The target was the UPF0337 protein msl9551 from Pseudomonadota.

Target sequence: MDWNRVEGNWKQVKGKVKEQWGKLTDDDLDRIAGKRDQLEGKIQERYGIERDRARRDIDDWYNRQGW

Starting nanobody, numbered sequentially along the chain: QVQLQESGGGLVQPGGSLRLSCAASGLTDRIKAMGWFRQAPGKEREFVAMILIYGDDTDYADSVKGRFTISRDNGKNTVYLQMDSLKPEDTAVYYCAAAERYPVDRSQMAKADSWGQGTQVTVSS

Computed backbone of the complex, before any changes:
Amino acid sequence: MDWNRVEGNWKQVKGKVKEQWGKLTDDDLDRIAGKRDQLEGKIQERYGIERDRARRDIDDWYNRQGW
Amino acid sequence: QVQLQESGGGLVQPGGSLRLSCAASGLTDRIKAMGWFRQAPGKEREFVAMILIYGDDTDYADSVKGRFTISRDNGKNTVYLQMDSLKPEDTAVYYCAAAERYPVDRSQMAKADSWGQGTQVTVSS
Repeated sequence: MDWNRVEGNWKQVKGKVKEQWGKLTDDDLDRIAGKRDQLEGKIQERYGIERDRARRDIDDWYNRQGW
Repeated sequence: QVQLQESGGGLVQPGGSLRLSCAASGLTDRIKAMGWFRQAPGKEREFVAMILIYGDDTDYADSVKGRFTISRDNGKNTVYLQMDSLKPEDTAVYYCAAAERYPVDRSQMAKADSWGQGTQVTVSS
């Protein structure tokens, strides 16, 4: 996984993030700014999901994107 | 691919109870939310209830709140709909749905990736 590529392309990626996690608002996505730890925390906040689960979900989602 | 199989439908008198089950199989690790929808003859499919598989969230249509309860088993591959105080207007085919995305609301749940074939619930005096 190369999360630096996500962070560097956040404007292009954040729409796909919102499709996967529908409760993330546009303001949430702007505050995340491509930082993985911020995405994990916001998913946990919006869905009440444990951090480890959010981390695994992000890994699985990233791998499905074919980057 | 996720496959869904509903069971537990039937004929019941008003005021009666039924418990629907929906068993998921296949790529079940991809499921993030499951829900129940229903469709009466001549009407559009409508939302009944949904539950997040990994979170604490449930949601119910106003018409069923206090009467219906959605739950899941510990293995997270089966969800249930306990239907109490059934009314004739609850008569419909009930469909199970599974979403591979975390939905924001019932409208996004209606765009779920997988659907069961349905189970008939008939409430008749």

All structures and binding effects here are model predictions, and experiments might show something different.

The first design carried Y102E in the nanobody's CDR3, and predicted binding was weaker. Y102 had packed against target W21, Y47, I49 and D57 and donated a hydrogen bond to that aspartate, while its backbone bonded to target Q20, G22 and Y47. The glutamate variant could not be placed reliably. It probably suffered from losing the ring and bringing a negative charge near target D57. The starting sequence remained the running best.

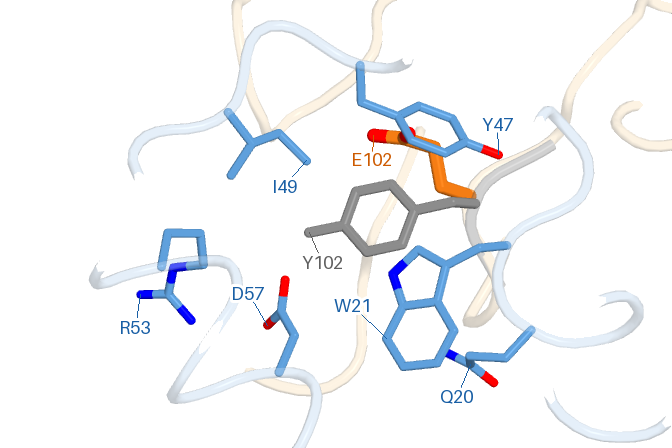
Y102E laid onto the earlier pose near target Q20, W21, Y47, I49, R53 and D57, with the old side chain gray, the new one orange and target residues blue. Dashes in these pictures mark polar contacts in a single prediction; only those that persist from model to model count as bonds in the text.

Two CDR3 substitutions, R101N and V104R, together made predicted binding much stronger. R101 had simply rested against target Q20, whereas asparagine kept that contact and added a hydrogen bond to the backbone of target E19. V104 had lain against target G22 and K23, and arginine retained only the G22 contact. A short amide is well suited to bonding with exposed backbone, but neither substitution was tested alone, so the credit belonged to the pair. Both were carried into the new running best.

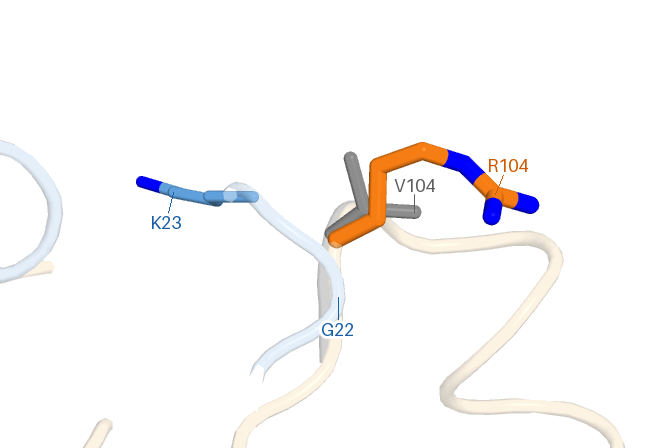
V104R beside target G22 and K23.

Y54F, in CDR2, left predicted binding essentially unchanged. Phenylalanine lay against target R53 as tyrosine had, suggesting that the ring supplied the contact and the hydroxyl added little. The running best kept Y54.

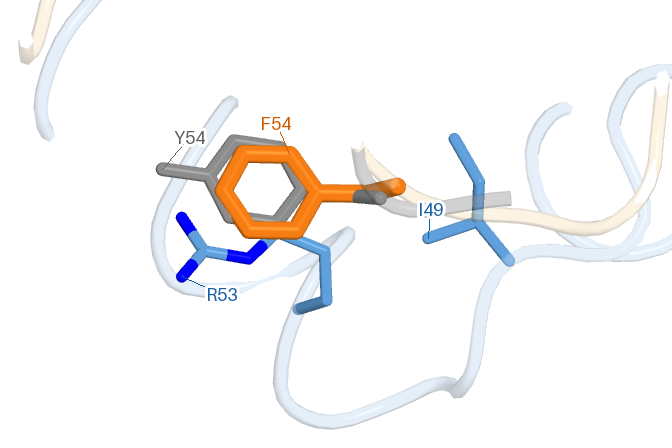
Y54F with target I49 and R53.

With Y54S at the same position, predicted binding was much weaker. Serine lost the contact with target R53 and only grazed target I49. Elsewhere, nanobody R30 settled against target R64 and nanobody Q108 bonded to the backbone of target E19, but the backbone of nanobody P103 lost a hydrogen bond to target Y47. Taken with the phenylalanine result, this suggested that position 54 needed a broad, flat side chain to cover the arginine.

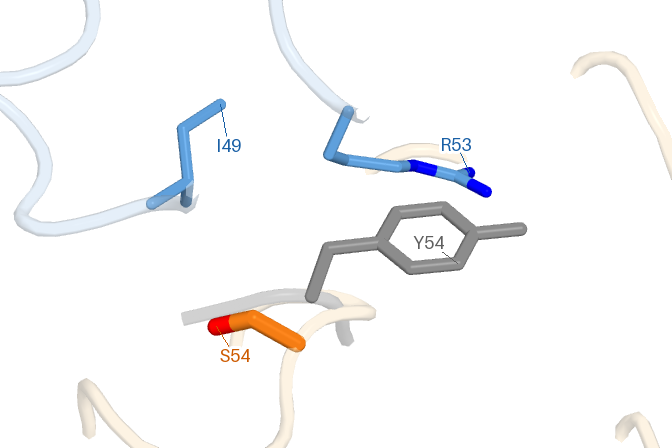
Y54S with target I49 and R53.

Predicted binding also became much weaker with P103G in CDR3. The backbone hydrogen bond from this position to target Y47 could no longer be assessed, because the modelled complex was too uncertain. Proline restricts the backbone and glycine frees it, so the substitution may have loosened the loop right beside Y102.

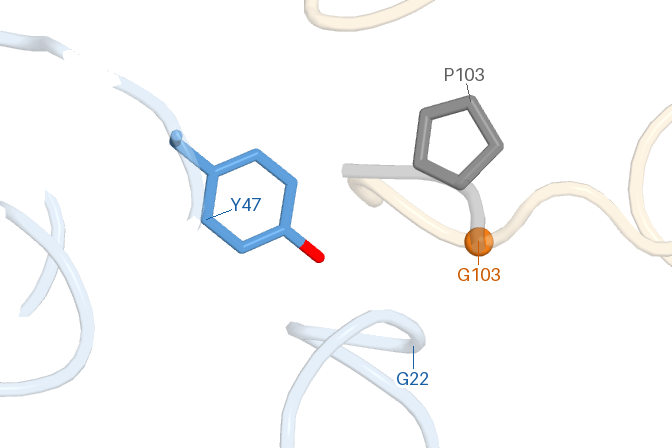
P103G near target G22 and Y47.

The next design, Y102V, had much weaker predicted binding. No dependable binding arrangement emerged to replace the tyrosine's network of contacts. Valine is hydrophobic but short and branched, and it probably could neither span target W21, Y47 and I49 nor supply a hydrogen bond to target D57.

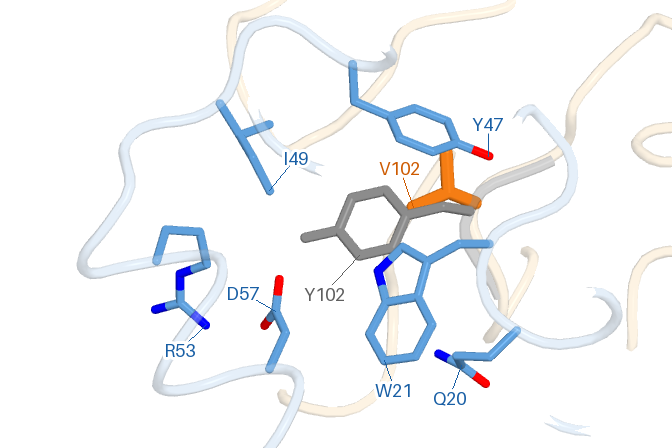
Y102V laid onto the earlier pose among target Q20, W21, Y47, I49, R53 and D57.

P103H likewise gave much weaker predicted binding. The position of the nanobody was again uncertain, and with it the fate of the bond to target Y47. Since both tiny glycine and bulky histidine fared poorly, the likely requirement was the backbone shape imposed by proline.

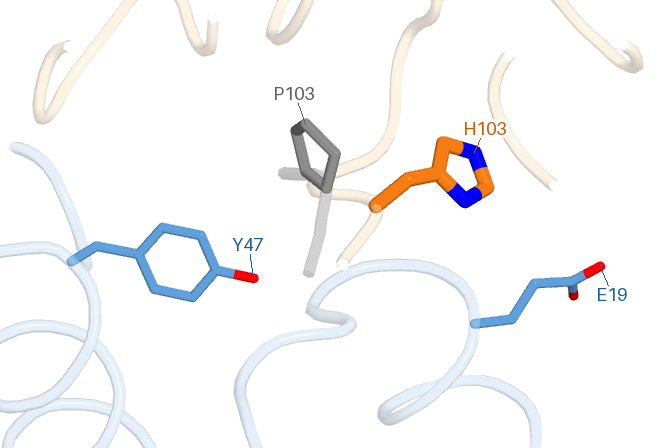
P103H near target E19 and Y47.

After L52M in CDR2, predicted binding was about the same. Both leucine and methionine packed against target Y47. This aromatic surface seemed to accept either a branched or a flexible hydrophobic side chain of similar size, and L52 stayed in the running best.

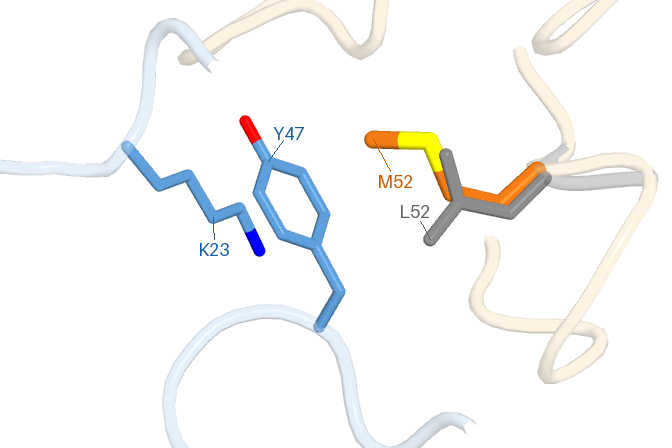
L52M with target K23 and Y47.

Y102W made predicted binding much weaker. Tryptophan nevertheless reproduced the tyrosine's contacts, including the packing, the backbone bonds and the hydrogen bond to target D57. Farther away, nanobody Q108 gained a bond to the backbone of target E19, nanobody K32 was no longer close to the like charge of target R53, and nanobody P103 lost its bond to target Y47. These contacts did not readily explain so large a decline, although the bigger ring may have displaced the neighboring backbone.

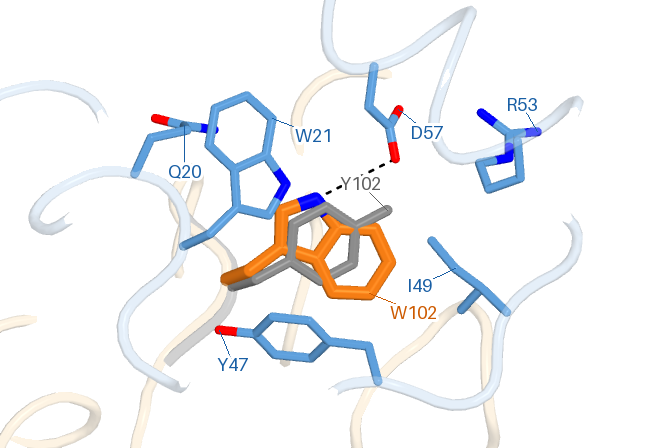
Y102W among target Q20, W21, Y47, I49, R53 and D57.

When N101L and Y102N were combined in CDR3, predicted binding was much weaker. The model offered no trustworthy placement for this design. Leucine lacks the amide with which N101 had bonded to the backbone of target E19, and asparagine lacks the ring that Y102 had set against target W21, Y47 and I49. Either loss could have contributed.

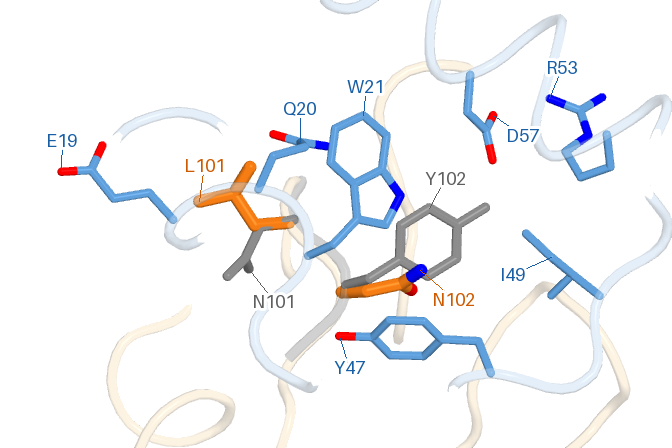
N101L and Y102N laid onto the earlier pose near target E19, Q20, W21, Y47, I49, R53 and D57.

A design pairing K32H in CDR1 with R104E in CDR3 also showed much weaker predicted binding. K32 had formed a salt bridge with target D57 while sitting close to the positive charge of target R53. Histidine made only marginal contact with target Q20 and D57. Glutamate at position 104 kept the contact with target G22 and added packing against target K23, but the P103 bond to target Y47 disappeared. Placing an acid beside a lysine was thus not enough to improve this design, though the two substitutions could not be judged separately.

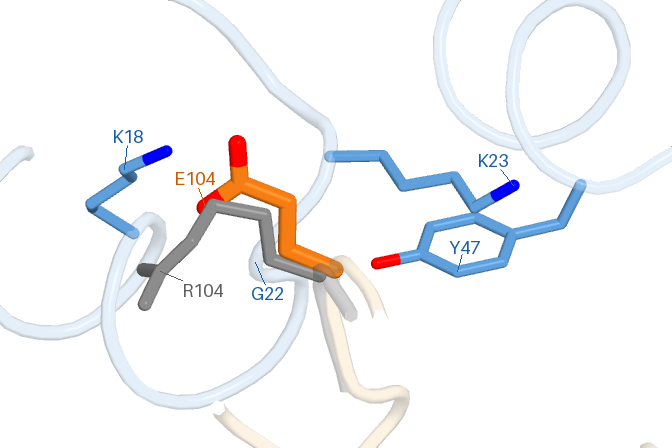
R104E near target K18, G22, K23 and Y47.

Combining K32H with Y102L in CDR3 again left predicted binding much weaker. The complex was too poorly defined for its contacts to be read. The substitutions removed both the lysine's salt bridge and the tyrosine's hydroxyl, two partners of target D57. The result agreed with the other replacements of Y102, but it did not isolate the effect of leucine.

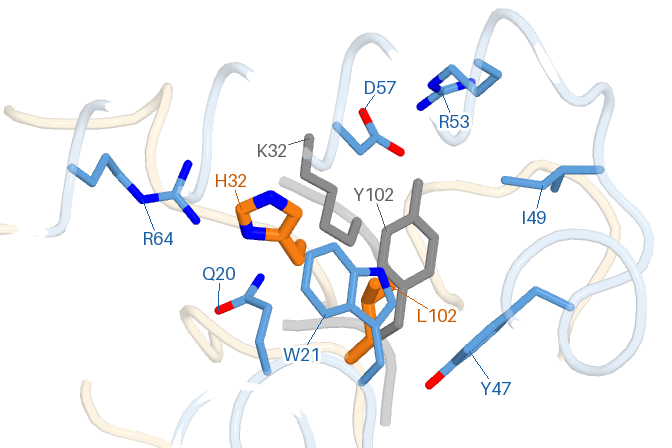
K32H and Y102L with target Q20, W21, Y47, I49, R53, D57 and R64.

K32Y, on its own in CDR1, gave stronger predicted binding. The salt bridge to target D57 was lost, but so was the close approach to the like charge of target R53, and tyrosine formed a hydrogen bond to target R64. On a helical face bearing both acids and arginines, a neutral side chain long enough to reach a bonding partner may have fitted better than a charged one. Y32 joined N101 and R104 in the running best.

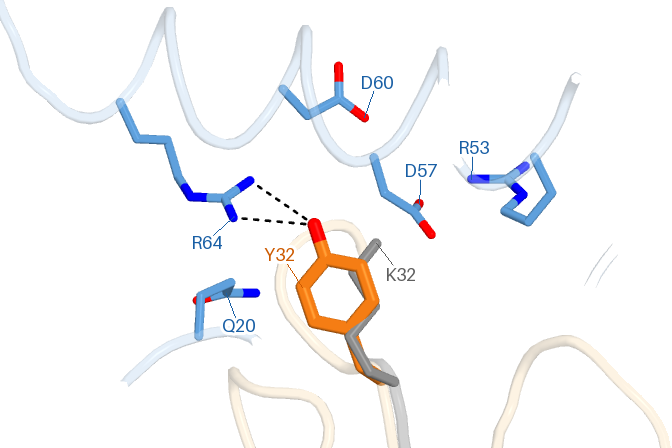
K32Y facing target Q20, R53, D57, D60 and R64.

Predicted binding was much weaker with Y32L in CDR1 and Q108E in CDR3. Leucine could not make the hydrogen bond to target R64 and only brushed target Q20 and D57. Position 108 stayed at the fringe of target E19 and G22, although it now carried the same charge as E19. Nanobody R30 was no longer close to the like charge of target R64, and the P103 bond to target Y47 was lost. The missing hydrogen bonds and the added acid were all plausible causes.

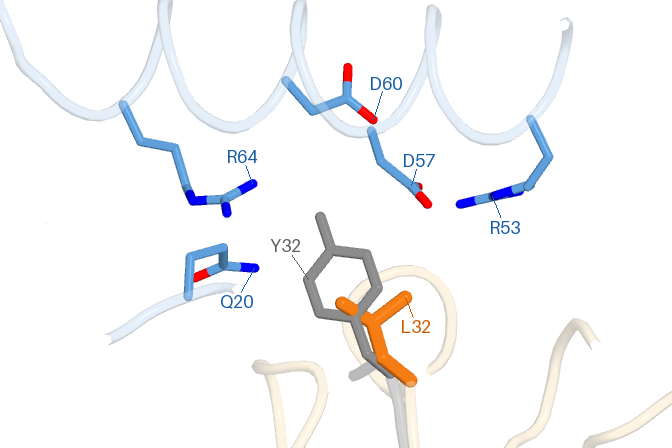
Y32L facing target Q20, R53, D57, D60 and R64.

Y54W in CDR2, together with R104Q in CDR3, led to weaker predicted binding. Tryptophan still lay against target R53. In the running best, R104 packed against both target G22 and K23, whereas the shorter glutamine touched only G22. That lost contact may have mattered, but a poorer fit of the larger ring could not be excluded.

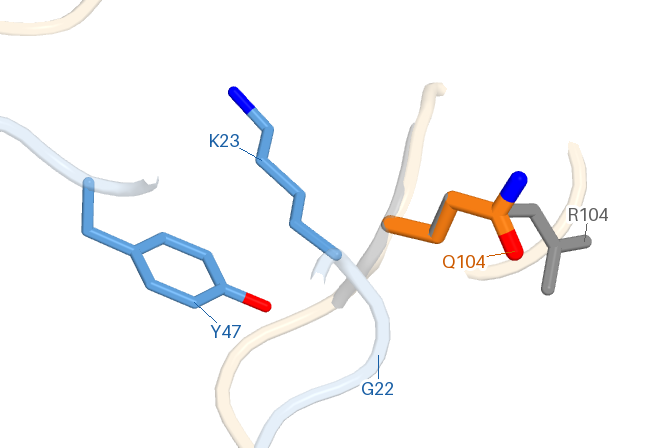
R104Q near target G22, K23 and Y47.

For G55L in CDR2 with E100M in CDR3, predicted binding was much weaker. G55 had hardly reached target I49, and leucine added packing against both that residue and target Y47. However, position 100 lost its backbone hydrogen bond to target Q20, nanobody D57 lost its salt bridge to target K23, and P103 lost its bond to target Y47. One or both substitutions may have shifted the loops at a cost greater than the new hydrophobic contact could repay.

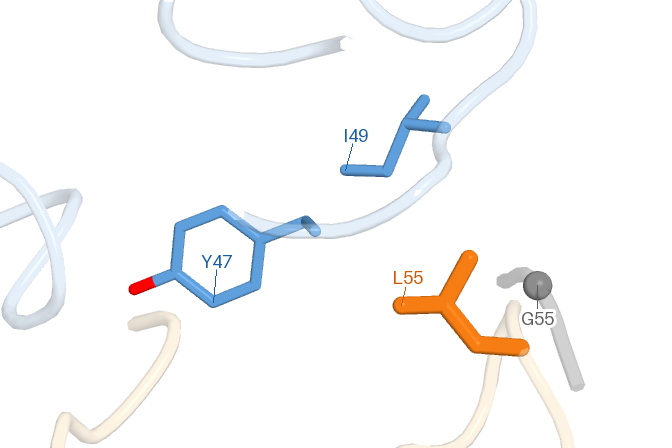
G55L beside target Y47 and I49.

The substitution D57M in the nanobody's CDR2 produced stronger predicted binding. Aspartate had formed a salt bridge with target K23, while methionine packed against both K23 and target Y47. Nanobody R104 also gained a backbone hydrogen bond to K23. Exposed salt bridges often contribute little because water competes for both charges, so covering the lysine's hydrocarbon stem and the nearby ring may have been worth more. M57 was carried forward.

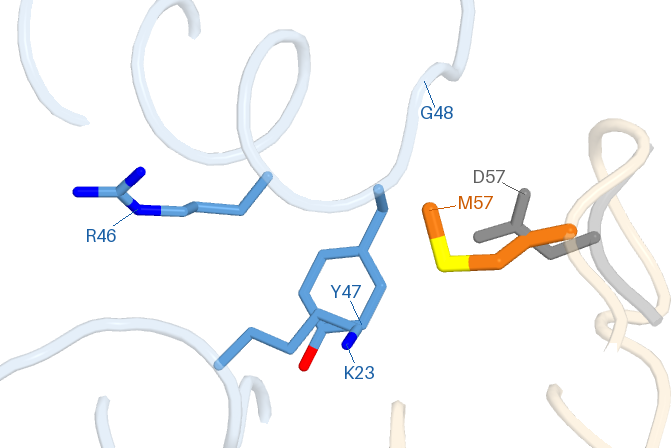
Nanobody D57M near target K23, R46, Y47 and G48.

The best design overall contained K32Y, D57M, R101N and V104R, and its predicted binding was much stronger than that of the starting nanobody, with a confidently modelled interface.

Final sequence: QVQLQESGGGLVQPGGSLRLSCAASGLTDRIYAMGWFRQAPGKEREFVAMILIYGDMTDYADSVKGRFTISRDNGKNTVYLQMDSLKPEDTAVYYCAAAENYPRDRSQMAKADSWGQGTQVTVSS

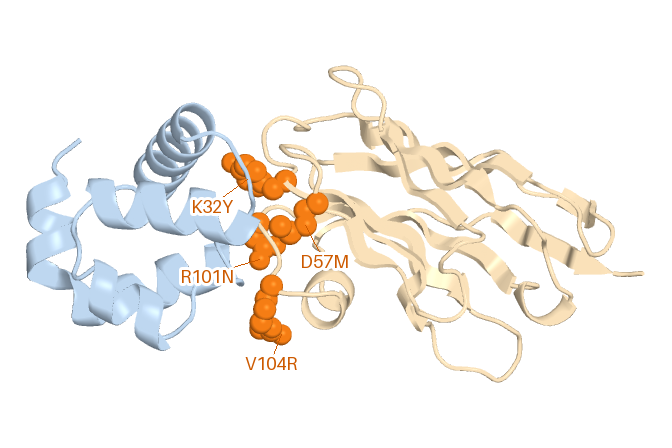
The final complex, with the target pale blue, the nanobody pale orange and the side chains that differ from the start shown as orange spheres.

For this target, the predictions favored an interface built around nanobody Y102, with its ring against target W21, Y47 and I49, its hydroxyl bonded to target D57 and its backbone paired with target Q20 and G22. Proline was preferred beside it at position 103. N101 and R104, favored as a pair, engaged the target's stretch from E19 to K23. In CDR2, the preferred side chains were leucine or methionine at position 52 against target Y47, tyrosine or phenylalanine at 54 against target R53, and methionine at 57 across target K23 and Y47. In CDR1, tyrosine at 32 reached target R64.

The predictions argued against replacing Y102, even with another aromatic residue, against replacing P103, and against shrinking position 54 to serine. They also cautioned against changes that cost P103 its backbone bond to target Y47, a loss shared by several designs with much weaker predicted binding. At nanobody positions 32 and 57, they favored neutral side chains that packed or hydrogen-bonded over the original salt bridges.